# Fitting an antibody Fv to a putative addiction module antidote protein

A lone tyrosine stands out in this binding site, set on a helix among small alanines and acidic side chains, with an N-terminal loop nearby. It belongs to a putative addiction module antidote protein from Alphaproteobacteria, here the target of an antibody Fv. All structures and binding outcomes below are computed predictions, and none was measured in an assay.

Target sequence: MALETTRFDIQDHLKSRDEQVAYLEAALDEGDPSFIAVALGDIARARGVTKLAQEAGISRETIYKTFRQGGNPTLETISAVTKALGLKLALVAA

Starting Fv: VH: QITLKESGPTLVKPTQTLTLTCTVSGFRMLFIGFHWIRQPPGKALEWLGVIYDDDQKDYNAAFMSRLTITKDNSKNQVVLTMNNMDPVDTATYYCARHFPNRPPFSYWGQGTLVTVSS VL: DIQMTQSPSSLSASVGDRVTITCKASQDISNKLAWYQQKPGKAPKLLIYDASYRKTGVPDRFSGSGYGTDFTFTISSLQPEDIATYFCQQEYKLPLTFGQGTKLEIK

Structure prediction before any mutation:
Amino acid sequence: MALETTRFDIQDHLKSRDEQVAYLEAALDEGDPSFIAVALGDIARARGVTKLAQEAGISRETIYKTFRQGGNPTLETISAVTKALGLKLALVAA
Amino acid sequence: QITLKESGPTLVKPTQTLTLTCTVSGFRMLFIGFHWIRQPPGKALEWLGVIYDDDQKDYNAAFMSRLTITKDNSKNQVVLTMNNMDPVDTATYYCARHFPNRPPFSYWGQGTLVTVSS
Amino acid sequence: DIQMTQSPSSLSASVGDRVTITCKASQDISNKLAWYQQKPGKAPKLLIYDASYRKTGVPDRFSGSGYGTDFTFTISSLQPEDIATYFCQQEYKLPLTFGQGTKLEIK
Repeated sequence: MALETTRFDIQDHLKSRDEQVAYLEAALDEGDPSFIAVALGDIARARGVTKLAQEAGISRETIYKTFRQGGNPTLETISAVTKALGLKLALVAA
Repeated sequence: QITLKESGPTLVKPTQTLTLTCTVSGFRMLFIGFHWIRQPPGKALEWLGVIYDDDQKDYNAAFMSRLTITKDNSKNQVVLTMNNMDPVDTATYYCARHFPNRPPFSYWGQGTLVTVSS
Repeated sequence: DIQMTQSPSSLSASVGDRVTITCKASQDISNKLAWYQQKPGKAPKLLIYDASYRKTGVPDRFSGSGYGTDFTFTISSLQPEDIATYFCQQEYKLPLTFGQGTKLEIK
């Protein structure tokens, strides 16, 4: 646990697609690409990194390296992971 | 657009109870923690407490005996109640949102002045 | 409680100057330190988090460094709009605590 300011264990709250989408929305609202990477990493751990890597057609190492604080996953990696999660990338006008 | 807005400004007499409401919009409250932080005139910010998504709470021990934080997700409101107000409690009070397991407050309310005097 | 000691308490500098502010934690807080800018009558604005990560939209002249107990905030070339109070915050442990602030003025 990198921060002791919360009692909330995120892994227990990322079971459903609605929860995963809500978490990604909150991360997007922070406005920093690294928060999106962290959020996808948290979802990957909740789903199972090995399973998600297999479904997305990417290595476990790619997930660990890019979906973390300071990570910068490629659009291809983000697309593969979100597709494996049953999600679709979209652009919304500001 | 994400907004947080504290009710007020408020004038309170010593010994009375302060109630502040933070009304939020532009985001879902799921996963989001809400904090109350105050700033006495000319002094450092003081963290008062947090209410988490699951309604658990942590309070600063210095205020714990007279502080209650609640929220109503259906009304998009986070409420601070502080008993037994004293002139030293005069400050600008802020609500702020916290993305879980991430550092600090990207979104703050504009703040509301609470004055405690006879 | 983790005490955050910030120095200097005030600073006067010219446009274009390099400005450095320090923050010391009373115990090891890893990289869990943020820097804020606060202008009079306004809520604090987050500039730096995790000691060195600049919030999106914050100009490149703002930077931070440090780990453990000693942290530094730098403005590489001071601009007129940077007049404000700057303060640090530890996010390592509850209760969250803040530095007393550094009031920055332009000569």

Binder residues are marked HC (heavy chain) or LC (light chain), and unmarked residues, such as that tyrosine, Tyr23, are the target's. Numbering is sequential along each chain rather than by an antibody scheme. Each trial began from the parent, the best design up to that point.

## 1. LC L94P/L96V

LC L94P/L96V, in CDR-L3, was predicted to be tolerated, with no gain, so the parent stayed. LC Leu94 had rested against Thr5 and LC Leu96 had grazed it, whereas neither replacement held a steady contact. Packing on this threonine apparently contributed little.

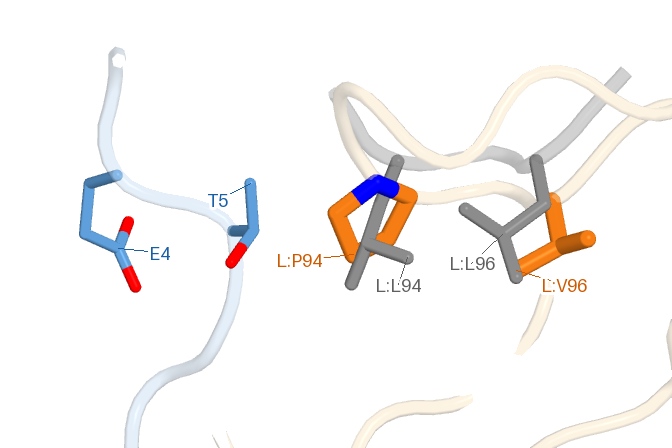
LC L94P/L96V beside Glu4 and Thr5, with old side chains in gray, new ones in orange and target residues in blue. The close-ups each come from a single predicted structure, whose polar contacts are dashed; a bond that most other predictions lack is treated as absent in the text.

## 2. HC R28H

HC R28H, in CDR-H1, left predicted binding about the same and was not kept. The arginine's salt bridges to Asp18 and Glu25 gave way to histidine hydrogen bonds with Glu25 and Asp29. This acidic stretch seemed to accept either kind of polar partner.

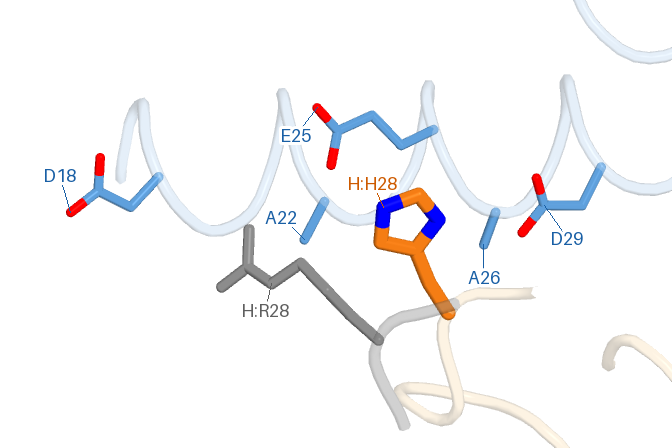
HC R28H with Asp18, Ala22, Glu25, Ala26 and Asp29.

## 3. HC N101I/P103L

The CDR-H3 pair HC N101I/P103L was predicted to be tolerated but did not displace the parent. HC Ile101, like the asparagine, only skimmed the target. HC Leu103 reached Glu30, where the proline had made no lasting contact, but laying hydrocarbon against a charged residue probably offered little.

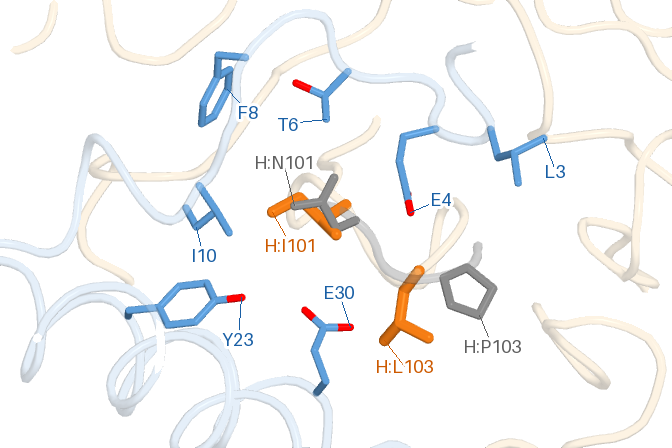
HC N101I/P103L among target residues including Thr6, Phe8, Tyr23 and Glu30.

## 4. HC L30N

With HC L30N, in CDR-H1, predicted binding was essentially unchanged, and the leucine stayed. It had leaned on Ala22, while the asparagine merely brushed Ala26. Either that hydrophobic contact was minor, or new CDR-H2 packing against Arg7 and Phe8 made up for it.

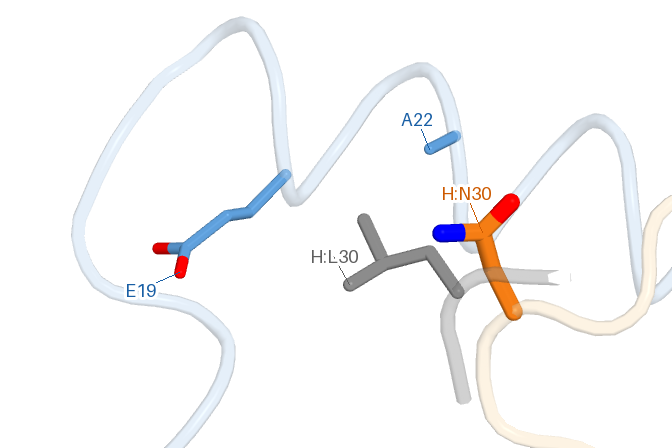
HC L30N near Glu19 and Ala22.

## 5. HC R102Y/LC E91H

HC R102Y/LC E91H, which altered CDR-H3 and CDR-L3, was predicted to be advantageous and became the parent. HC Arg102 had lain against Phe35 and hydrogen-bonded to Gln69. The tyrosine packed against both Phe35 and Val38 and formed hydrogen bonds to the backbone of Phe35 and Ala39. An aromatic ring tipped with a hydroxyl plausibly suited this nonpolar stretch of helix.

LC His91 remained as marginal to Leu3 and Thr5 as the glutamate had been. The contacts pointed to the tyrosine, but removing a negative charge near an acidic site could also have helped, and the two substitutions were not separated.

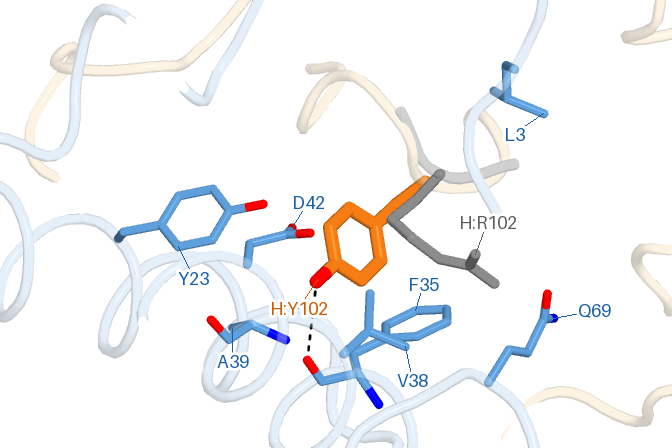
HC R102Y with target residues including Tyr23, Phe35, Val38, Ala39 and Gln69.

## 6. HC F27R

HC F27R, in CDR-H1, was predicted to bind worse and was dropped. The phenylalanine had scarcely met Asp29, whereas the arginine formed a salt bridge with it and also lay against Glu25. However, HC Arg97 lost its own bridge to Asp29, HC Leu30 left Ala22, and HC Phe31 left Phe8. The new charge may have competed for a partner already taken, and the phenylalanine may have been supporting the loop's shape.

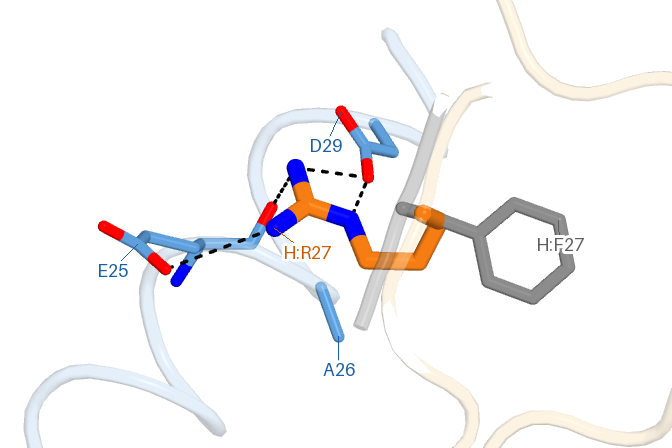
HC F27R beside Glu25, Ala26 and Asp29.

## 7. HC F99L

The design carrying HC F99L, in CDR-H3, was predicted to bind better and took over as parent. Leucine met the same residues as phenylalanine: Tyr23, Ala26, Ala27 and Glu30. Around it, HC Tyr102 gained packing and a hydrogen bond with Tyr23 while giving up its bond to the Phe35 backbone. HC Tyr52 also bonded to the Arg7 backbone, and HC Ser106 released Glu30.

Alanines flanked by larger residues tend to leave a shallow hollow on a helix. The smaller leucine may have fitted it more comfortably, letting HC Tyr102 approach Tyr23.

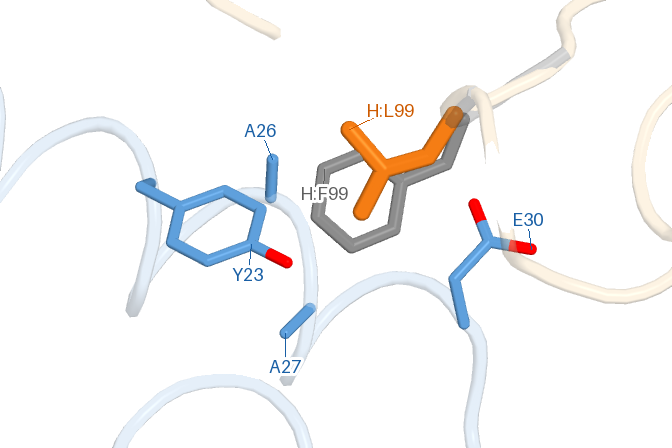
HC F99L against Tyr23, Ala26, Ala27 and Glu30.

## 8. HC L99N

HC L99N was predicted to be severely damaging, so the leucine remained. Asparagine made only glancing contact with the patch that leucine had covered, and HC Tyr52 and HC Asp53 came away from Phe8. Since the two side chains are similar in size, polarity was the likely cause. An amide gives up water on burial, and alanine methyl groups offer no hydrogen bonds in return.

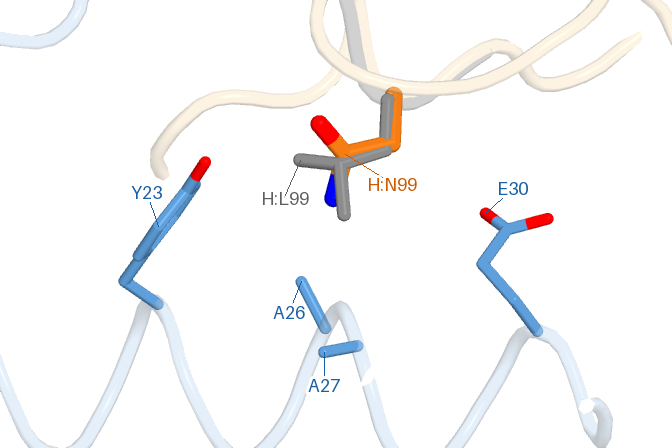
HC L99N with Tyr23, Ala26, Ala27 and Glu30.

## 9. HC Y52W

In CDR-H2, HC Y52W was predicted to be tolerated, and the parent stood. The tyrosine had packed along Thr6, Arg7 and Phe8, hydrogen-bonding to Thr6 and the Arg7 backbone. Tryptophan lost those bonds but extended the packing to Thr5, perhaps an even exchange of polar contact for aromatic surface.

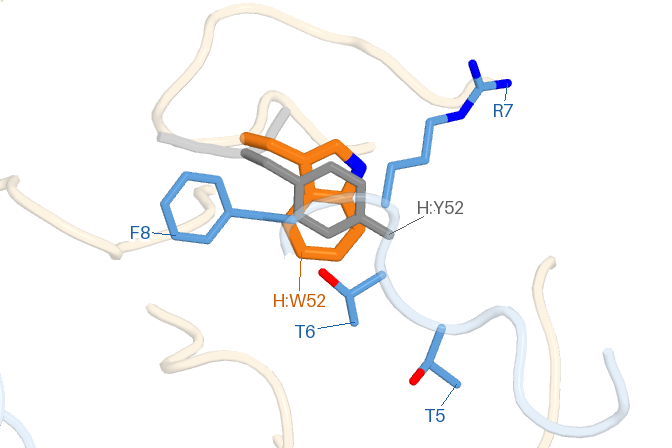
HC Y52W along Thr5, Thr6, Arg7 and Phe8.

## 10. HC Q56D/LC K55R

HC Q56D/LC K55R, in CDR-H2 and CDR-L2, made no real difference to predicted binding and was set aside. HC Asp56 turned a packing contact with Arg7 into a salt bridge, while LC Arg55 failed to keep the lysine's hydrogen bond to the Glu30 backbone. The effects may have cancelled, or both may have been small, since Arg7 already had a partner in HC Asp58.

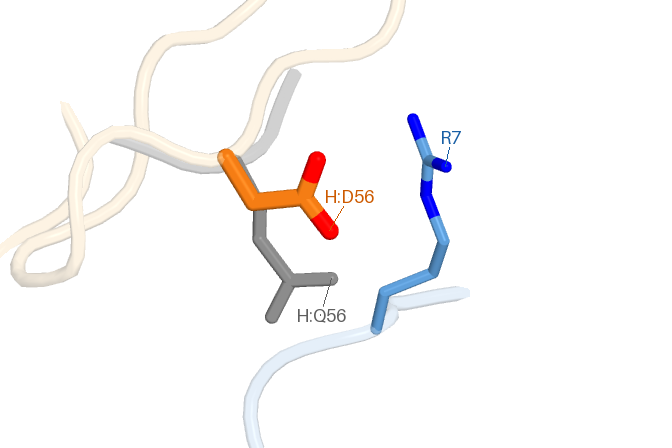
HC Q56D next to Arg7.

## 11. HC I32V/P103Y

HC I32V/P103Y, spanning CDR-H1 and CDR-H3, was predicted to be tolerated and was not carried forward. HC Val32 lost the isoleucine's faint contact with Ala26. HC Tyr103 kept the proline's contact with Phe35 and added Glu30, but HC Leu99 slipped off Tyr23. As in trial 3, a larger side chain at HC position 103 added contact without evident benefit.

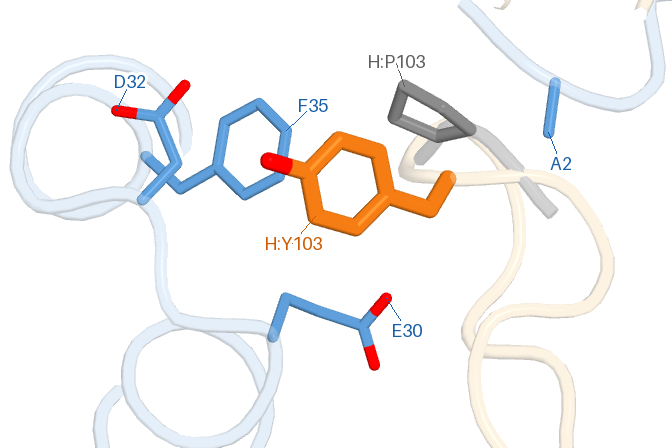
HC P103Y with Ala2, Glu30, Asp32 and Phe35.

## 12. HC P100H/N101M

Predicted binding worsened with HC P100H/N101M, in CDR-H3, and the pair was discarded. HC Pro100 had packed against Thr6 and Phe8, and the histidine retained only Phe8. HC Met101 settled onto Ile10, which the asparagine had just grazed, but HC Tyr52 lost its hold on Arg7 and Phe8. Proline's rigidity may have helped organize this region, although the methionine could share the blame.

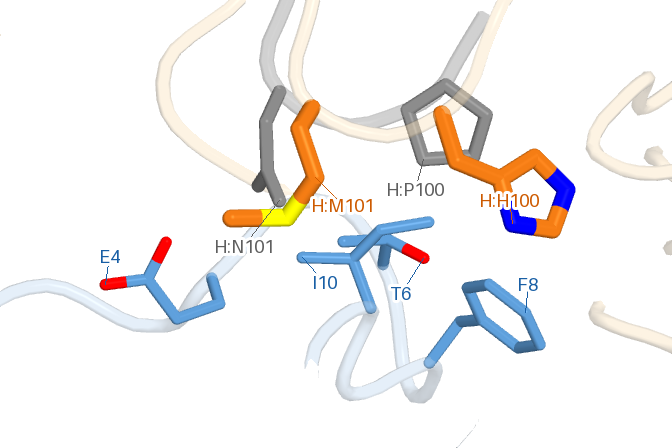
HC P100H/N101M near Glu4, Thr6, Phe8 and Ile10.

## 13. HC L99F/LC K55G

HC L99F/LC K55G was predicted to bind far worse than the parent, which was retained. The restored HC Phe99 covered the same helical patch as leucine. LC Gly55 lost the lysine's bond to the Glu30 backbone, and CDR-H2 shed contacts with Arg7.

Trial 7 had already favored leucine over phenylalanine, but the larger gap here suggested a further cost from glycine. The missing hydrogen bond seemed an insufficient reason, since it also vanished in trial 10. Glycine may instead have loosened CDR-L2.

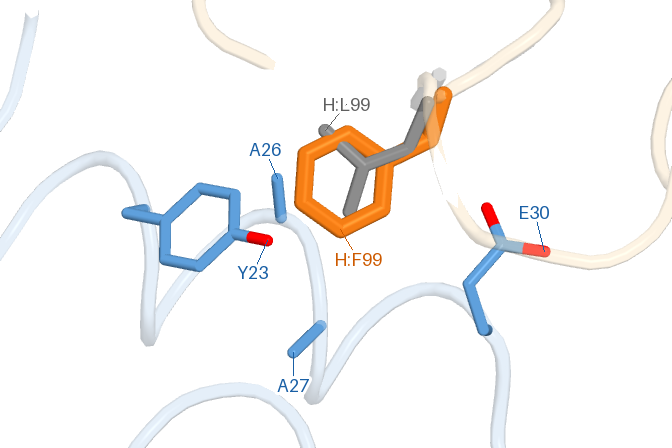
HC L99F facing Tyr23, Ala26, Ala27 and Glu30.

## 14. HC D54N

HC D54N, in CDR-H2, was predicted to be neutral and was not adopted. Aspartate and asparagine both rested against Phe8, so the charge appeared unimportant to this contact.

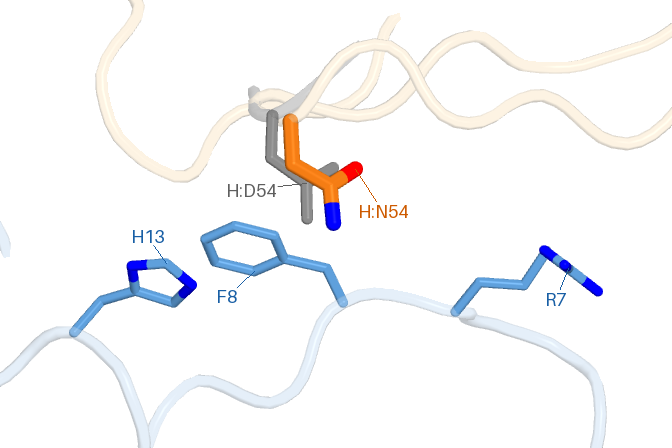
HC D54N beside Arg7, Phe8 and His13.

## 15. HC D58Q/Y102A

HC D58Q/Y102A, in CDR-H2 and CDR-H3, was predicted to be heavily damaging and was rejected. HC Gln58 lost the aspartate's salt bridge to Arg7. HC Ala102 touched Glu30 and Phe35 but lacked the tyrosine's reach to Tyr23, Ala27, Val38 and the Ala39 backbone. Removing the ring probably left a nonpolar surface poorly covered, though its share of the cost could not be separated from that of the salt bridge.

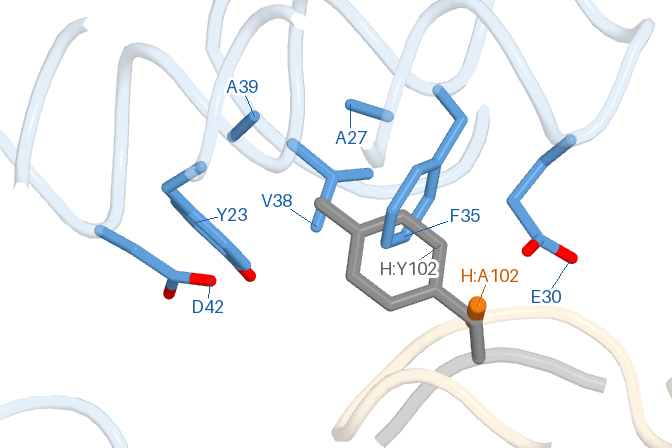
HC Y102A among target residues including Tyr23, Ala27, Phe35, Val38 and Ala39.

## 16. HC L99S/LC Y53M

HC L99S/LC Y53M, in CDR-H3 and CDR-L2, was predicted to bind much worse and was not kept. HC Ser99 retained only a trace of the leucine's packing, at Ala26, and HC Arg97 lost its salt bridge to Glu30. LC Tyr53 had only skirted Gln69 and Gly70, and the methionine made no steady contact. By analogy with trial 8, the small polar serine was the likelier cause, although it was not tested alone.

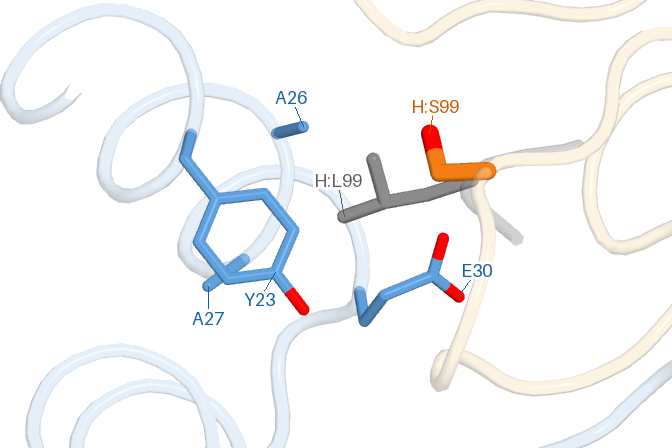
HC L99S with Tyr23, Ala26, Ala27 and Glu30.

## The resulting design and what the target favors

The best design was the parent established in trial 7. It carried HC F99L/HC R102Y/LC E91H and was predicted to bind far better than the starting Fv, with moderate confidence in the modelled interface.

Final Fv: VH: QITLKESGPTLVKPTQTLTLTCTVSGFRMLFIGFHWIRQPPGKALEWLGVIYDDDQKDYNAAFMSRLTITKDNSKNQVVLTMNNMDPVDTATYYCARHLPNYPPFSYWGQGTLVTVSS VL: DIQMTQSPSSLSASVGDRVTITCKASQDISNKLAWYQQKPGKAPKLLIYDASYRKTGVPDRFSGSGYGTDFTFTISSLQPEDIATYFCQQHYKLPLTFGQGTKLEIK

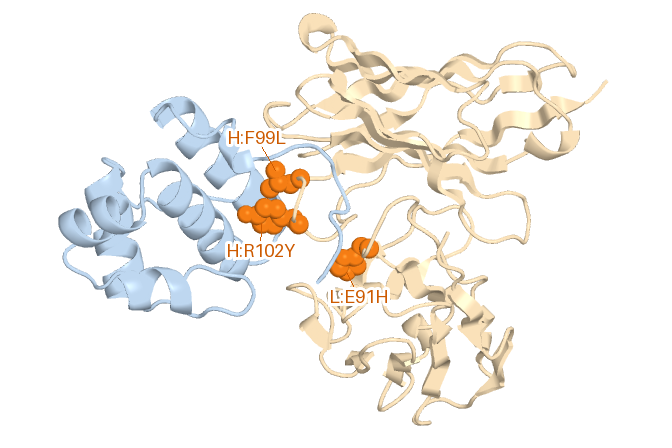
The whole final complex, with the target in pale blue, the binder in pale orange and side chains that differ from the start as orange spheres.

The predictions favored a binder that covered the nonpolar surface around Tyr23 with CDR-H3. The clearest preference was for a medium-sized hydrophobic side chain at HC position 99, over Ala26 and Ala27, where leucine did better than phenylalanine and far better than asparagine. Paired substitutions gave less direct support for a tyrosine at HC position 102, spanning Tyr23, Phe35 and Val38, and a proline at HC position 100, against Thr6 and Phe8.

Around that core, the favored design had an aromatic residue at HC position 52 along the N-terminal loop, where tyrosine and tryptophan both served. It also kept an acid at HC position 58 facing Arg7 and a long basic side chain at LC position 55 near Glu30, though neither was varied alone. HC Phe31 packed broadly between loop and helix and HC Arg97 paired with Glu30, but their importance went untested.

The predictions argued against polar residues at HC position 99 and arginine at HC position 27, and more tentatively against alanine at HC position 102 or glycine at LC position 55. Extra salt bridges and bulk at the rim brought no predicted gain, so a close hydrophobic fit beside Tyr23 appeared to be the feature to secure first.